# Mutating a minibinder against a STAS/SEC14 domain protein

The target is a bacterial STAS/SEC14 domain-containing protein. Its binding site is a largely helical surface where nonpolar side chains lie beside charged and polar ones. Every structure and binding outcome here is computed, not measured.

Target sequence: MFTVVKEQGPNVIVEAEGMIHSSDYDVLTPTLEGVVKEHGHANLMIIAEGLKGETPRAMTKDAEFGFGVYKDVKKFALVSDETWLRVAVHMMSPFTGTEEKVFGLDERADAEAWLTA

Starting binder sequence: QEAEGLSLEEAEEAMEQMLRWFEKAIERELEEGEEEDEDEDEEEDLEEDYSIFVKHLEIMYEKYKEKLSQ

The 70-residue binder lays two helices across a site running from target P56 and R57, past F67, to M91, M92 and F95. Each trial mutates the template, meaning the best design so far, and is compared with it. Mutations are always in the binder.

## Trial 1

Q: How would you describe the predicted impact of E29→K and D41→W on binding?

A: Negligible, most likely. In helix 1, K29 rests against target P56 as E29 does, suggesting that this contact is indifferent to charge. In helix 2, D41 only grazes target R57, whereas W41 lies against P56 and R57. The added contact brings no net benefit, and neither mutation is kept.

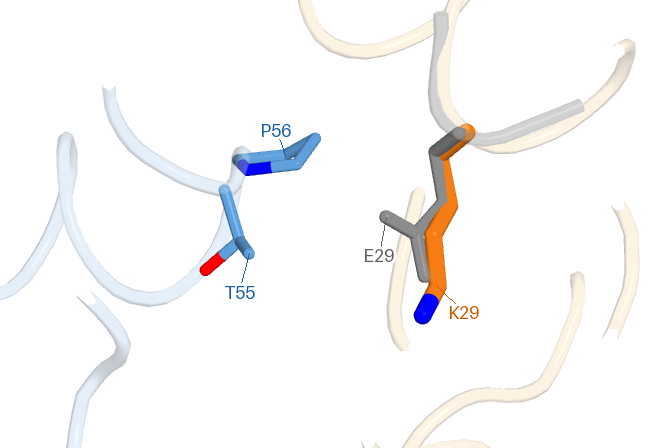
E29→K near target T55 and P56, with the old side chain gray, the new one orange and target residues blue. The close-ups each come from a single predicted structure, whose polar contacts are dashed; the description keeps to bonds found in a majority of the models.

## Trial 2

Q: Would you expect A11→E with K67→I to destabilise the complex?

A: Yes, it is likely destabilised, and the variant cannot be placed reliably. In the template, A11 of helix 1 touches target F95, and K67 of helix 2 brushes target P94. A carboxylate may suit that aromatic ring poorly, but the two effects cannot be separated. The template stands.

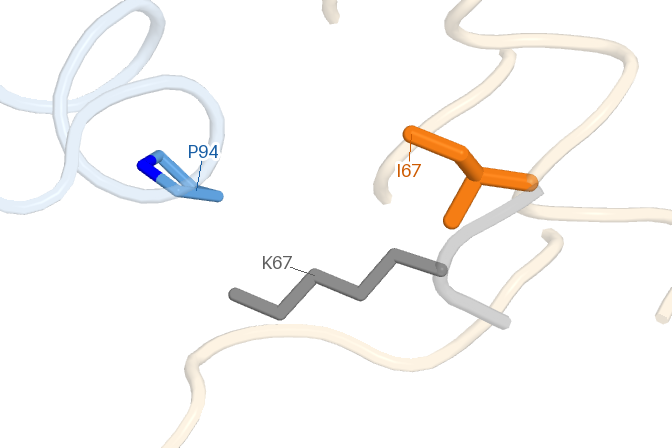
K67→I near target P94, with the variant laid onto the template's pose.

## Trial 3

Q: Does A11→V alone leave the predicted affinity intact?

A: No, it drops, and the binding pose becomes uncertain. Valine is nonpolar like alanine, but it is branched and less comfortable in a helix. The spot beside target F95 may therefore need a small, helix-friendly residue. A11 stays.

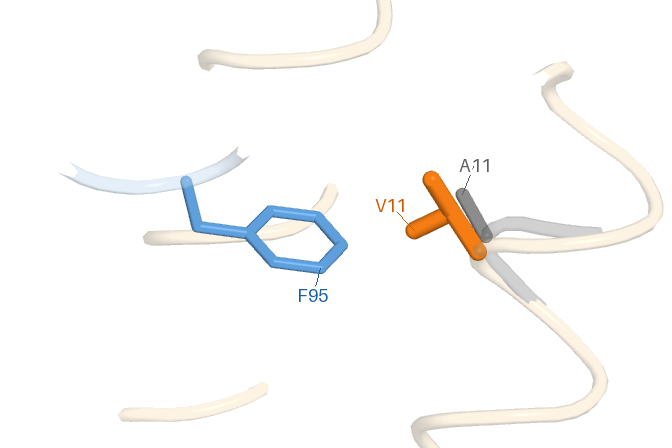
A11→V near target F95, with the variant laid onto the template's pose.

## Trial 4

Q: Say we engineered E4→Y and W21→Q into the binder. Gain, loss or no real change in modelled binding?

A: Loss, with no dependable pose. E4 sits in a loop without lasting target contact, while W21 of helix 1 covers target A88 and M91. Trading that broad ring for a polar amide is the likelier cause, though this pair cannot establish it. Both are dropped.

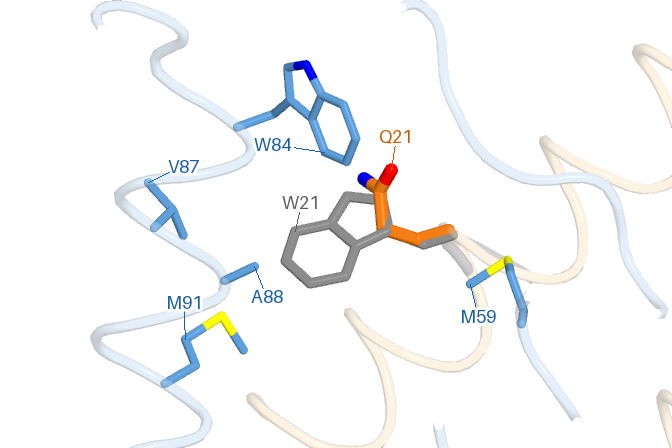
W21→Q near target M59, W84, A88 and M91, with the variant laid onto the template's pose.

## Trial 5

Q: Does D39→N give better predicted affinity than the template has?

A: No, about equal affinity. Neither side chain at this loop position engages the target steadily, so removing the charge plausibly matters little. The template is unchanged.

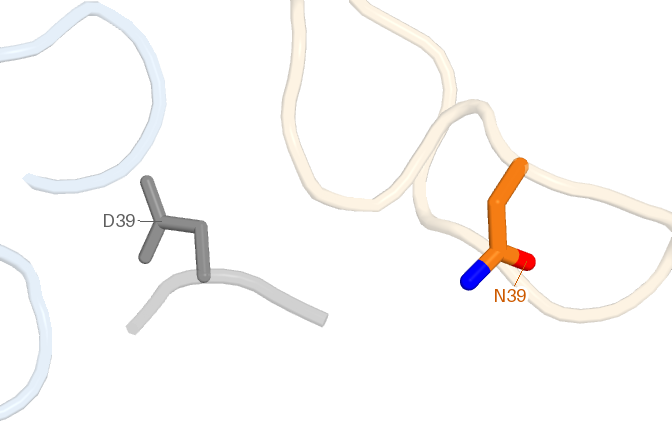
D39→N, with the old binder laid onto the new pose and no target residue close enough to draw.

## Trial 6

Q: How would H56→Y change the modelled interaction with the target?

A: It would strengthen it. This helix 2 position meets target A63, E64 and F67 both before and after. Tyrosine's larger ring probably covers the same patch more fully and suits the aromatic F67. Y56 enters the template.

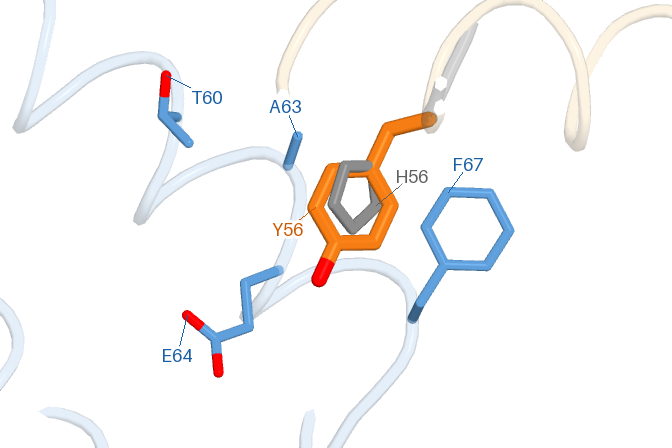
H56→Y beside target T60, A63, E64 and F67.

## Trial 7

Q: What impact is R28→N predicted to have on binding?

A: Negligible, most likely. R28 reaches from helix 1 to target M19, and the shorter asparagine loses that contact. Elsewhere, binder D45 leans on target R57, binder D49 forms a salt bridge with R57, and binder M60 meets target F67. These may compensate, or the M19 contact may be worth little. R28 is retained.

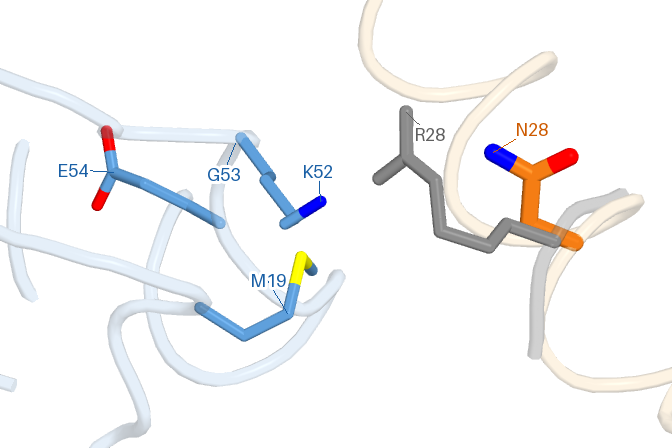
R28→N near target M19, K52, G53 and E54.

## Trial 8

Q: Would you expect Q17→Y to destabilise the complex?

A: Yes, it is likely destabilised. Q17 of helix 1 lies against target M91, but tyrosine meets target V87 instead. Binder W21 also exchanges M91 for target W84. Binder D49 gains a salt bridge to target R57, yet uncovering M91 appears to cost more. Q17 stays.

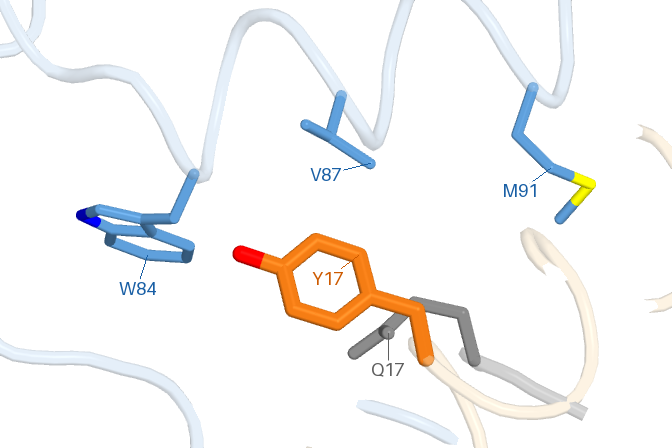
Q17→Y near target W84, V87 and M91.

## Trial 9

Q: Does the predicted affinity survive D49→R?

A: No, it falls sharply, and no trustworthy pose emerges. D49 of helix 2 sits against target R57 and hydrogen-bonds through its backbone to target T60. Arginine puts a bulky positive group beside another, so repulsion and crowding are plausible causes. The mutation is discarded.

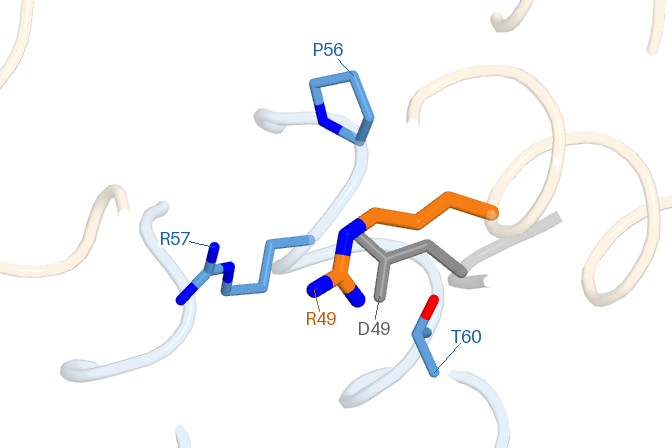
D49→R near target P56, R57 and T60.

## Trial 10

Q: Say we introduced A25→M and E29→D. Gain, loss or no real change in predicted binding?

A: A large loss, leaving the binder's placement unresolved. Both original helix 1 residues touch target P56. Methionine may overfill alanine's space, while aspartate shortens the reach of position 29 and favors helices less. Either could be responsible, and neither is kept.

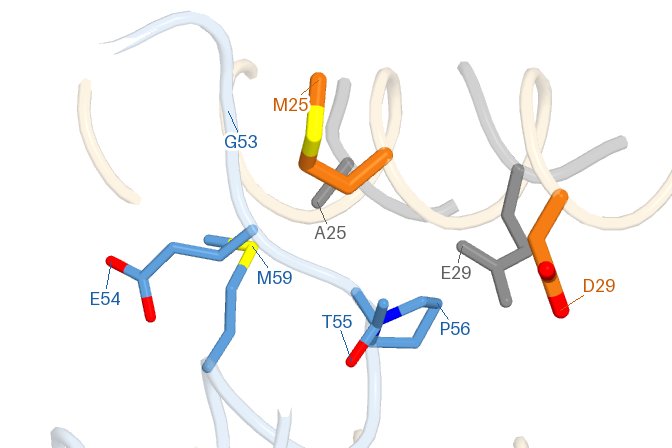
A25→M and E29→D near target E54, T55, P56 and M59.

## Trial 11

Q: Do A14→V and E36→Y give better computed affinity than the template has?

A: Yes, better affinity. In helix 1, A14 touches target M91, while valine also reaches target F95, plausibly filling a nonpolar gap. Loop position 36 has no stable target contact before or after. The contacts point to V14, but it is not tested alone. Both are carried forward.

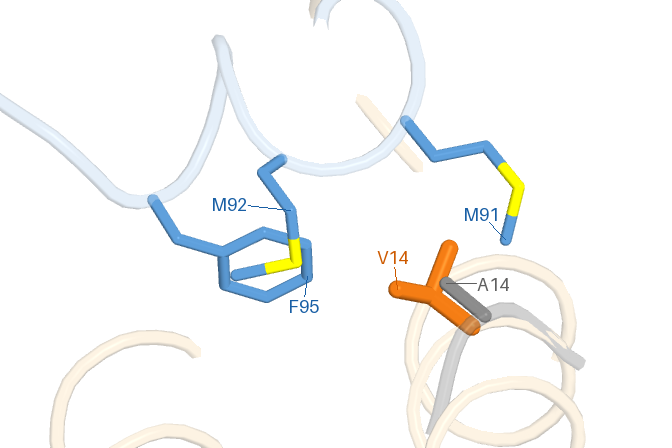
A14→V beside target M91, M92 and F95.

## Trial 12

Q: How would W21→N change the predicted interaction?

A: It would weaken it greatly. Tryptophan covers target A88 and M91, whereas asparagine only skims target M59 and W84. Binder V14 loses target F95, and binder Q17 loses M91. New contacts, from binder L6 to M91 and binder K67 to the target P94 backbone, do not compensate. Together with trial 4, this suggests that position 21 needs a large hydrophobic side chain. W21 stays.

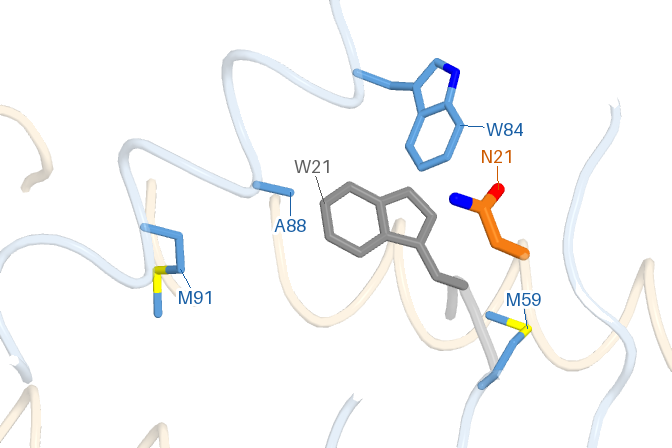
W21→N near target M59, W84, A88 and M91.

## Trial 13

Q: How would you describe the modelled impact of I26→E and L46→Q?

A: Strongly negative, most likely, and the variant finds no convincing pose. I26 of helix 1 and L46 of helix 2 both press against target P56. Polar replacements probably spoil this nonpolar pocket and may loosen the helix pair, though their separate shares are unknown. The template stands.

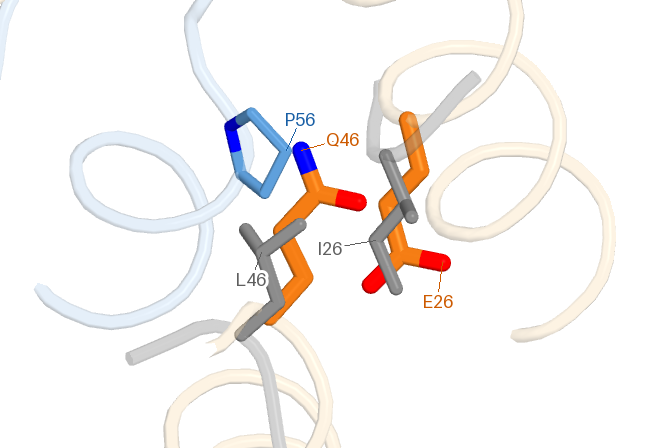
I26→E and L46→Q near target P56.

## Trial 14

Q: Would you expect F22→M with I59→K to destabilise the complex?

A: No, it is likely stabilised. M22 in helix 1 keeps phenylalanine's contacts with target P56 and M59, and K59 in helix 2 keeps isoleucine's with target F67. Binder D49 trades its backbone hydrogen bond to target T60 for simple contact. Flexible chains may fit better, but the contacts do not explain the gain or single out either mutation. Both join the template.

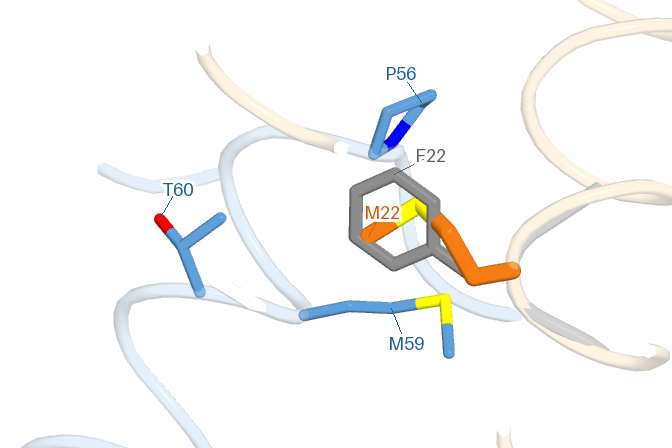
F22→M beside target P56, M59 and T60.

## Trial 15

Q: Does A11→P leave the predicted affinity intact?

A: No, it drops. Proline loses alanine's contact with target F95. Binder L6 also leaves target P94 and F95, and binder F53 leaves target A63. Proline lacks a backbone NH and may distort this end of helix 1. Like the glutamate and valine variants, it is consistent with a preference for a small helix former, and A11 remains.

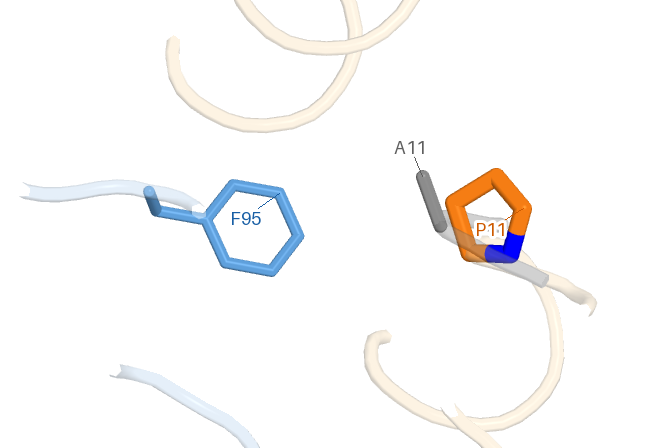
A11→P near target F95.

## Trial 16

Q: Say we engineered in M18→R. Gain, loss or no real change in computed binding?

A: A large loss. M18 of helix 1 nestles against target M92, while arginine makes only glancing contact with target M59 and A88. Binder A11, V14 and M15 all lose target F95, although binder F53 gains target T60. A charge in this hydrophobic patch probably pushes the helix out of place. M18 stays.

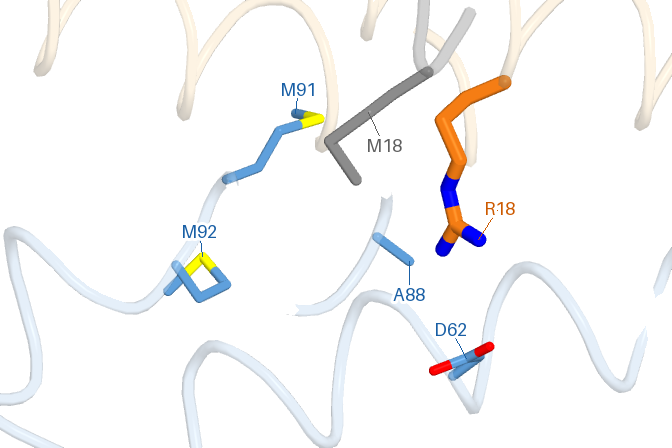
M18→R near target D62, A88, M91 and M92.

## Trial 17

Q: Does Y50→R give better predicted affinity than the template has?

A: Yes, better affinity. Neither residue at this helix 2 position holds a target contact, so the effect seems indirect. In the binder's loop, E34 gains contact with target M19 and a backbone hydrogen bond to target H21, and E35 also meets H21. Binder D49 loses target P56, T60 and a hydrogen bond to the R57 backbone. Arginine may help position the acidic loop, though the contacts do not show how. R50 is adopted.

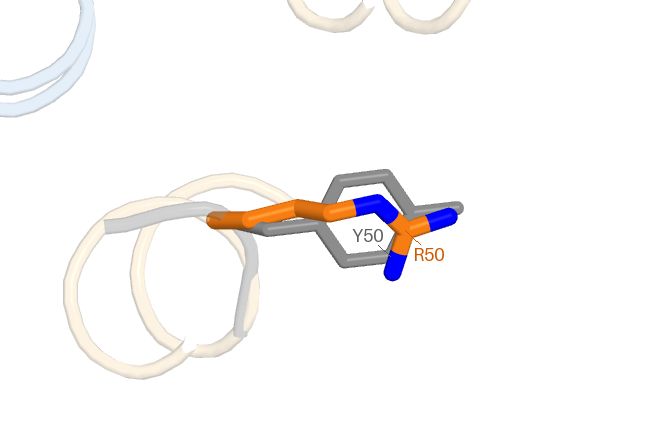
Y50→R, with no target residue close enough to draw.

## Trial 18

Q: How would M60→H change the modelled interaction?

A: It would weaken it. From helix 2, methionine spans target F67, M92 and F95. Histidine keeps F67 and M92 but loses F95, probably because its stiffer, more polar ring fits this hydrophobic cluster less well. M60 is retained.

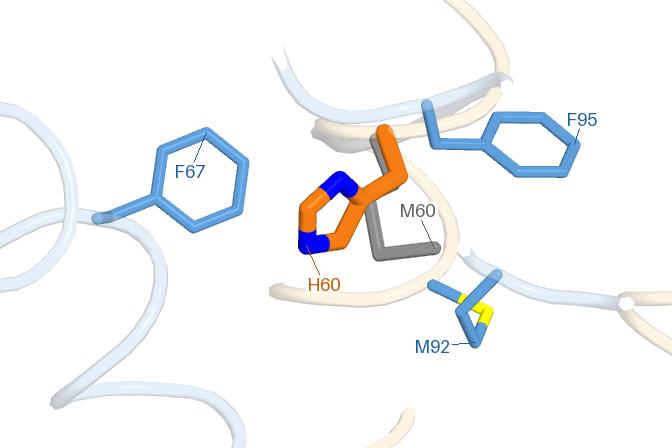
M60→H beside target F67, M92 and F95.

## The resulting design

The best design is the template from trial 17, carrying A14→V, F22→M, E36→Y, Y50→R, H56→Y and I59→K. It is predicted to bind far better than the starting binder, with a confidently modelled interface.

Final binder sequence: QEAEGLSLEEAEEVMEQMLRWMEKAIERELEEGEEYDEDEDEEEDLEEDRSIFVKYLEKMYEKYKEKLSQ

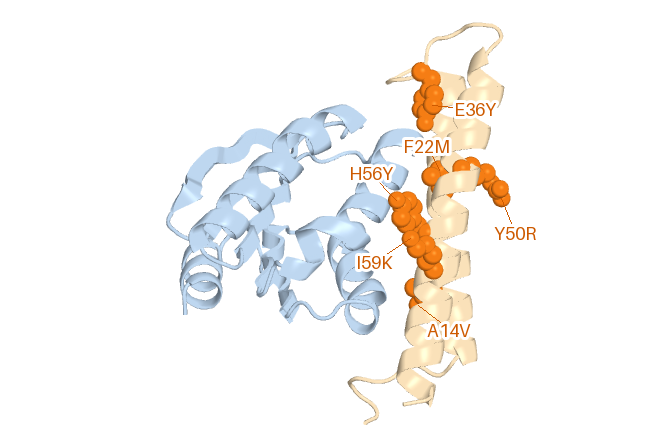
The final complex, with the target pale blue, the binder pale orange and side chains that differ from the start as orange spheres.

## What this target wants

The predictions favor close hydrophobic cover of target A88, M91, M92 and F95. That means a large ring at binder position 21, flexible nonpolar chains at 18 and 60, and alanine at 11. Valine fits at 14, and glutamine at 17 keeps M91 covered. Near target F67, tyrosine is preferred to histidine at binder position 56, and lysine is acceptable at 59.

Around target P56, the favored design has nonpolar residues at binder positions 22, 25, 26 and 46, with acidic D49 facing target R57. In the final model, binder loop residues E34, E35 and Y36 extend the interface with hydrogen bonds to target H21, S22, T55 and the R57 backbone, although their individual worth is untested.

The predictions argue against polar or charged substitutions in the hydrophobic patches, arginine at binder position 49, tyrosine at 17, and branching or proline at 11.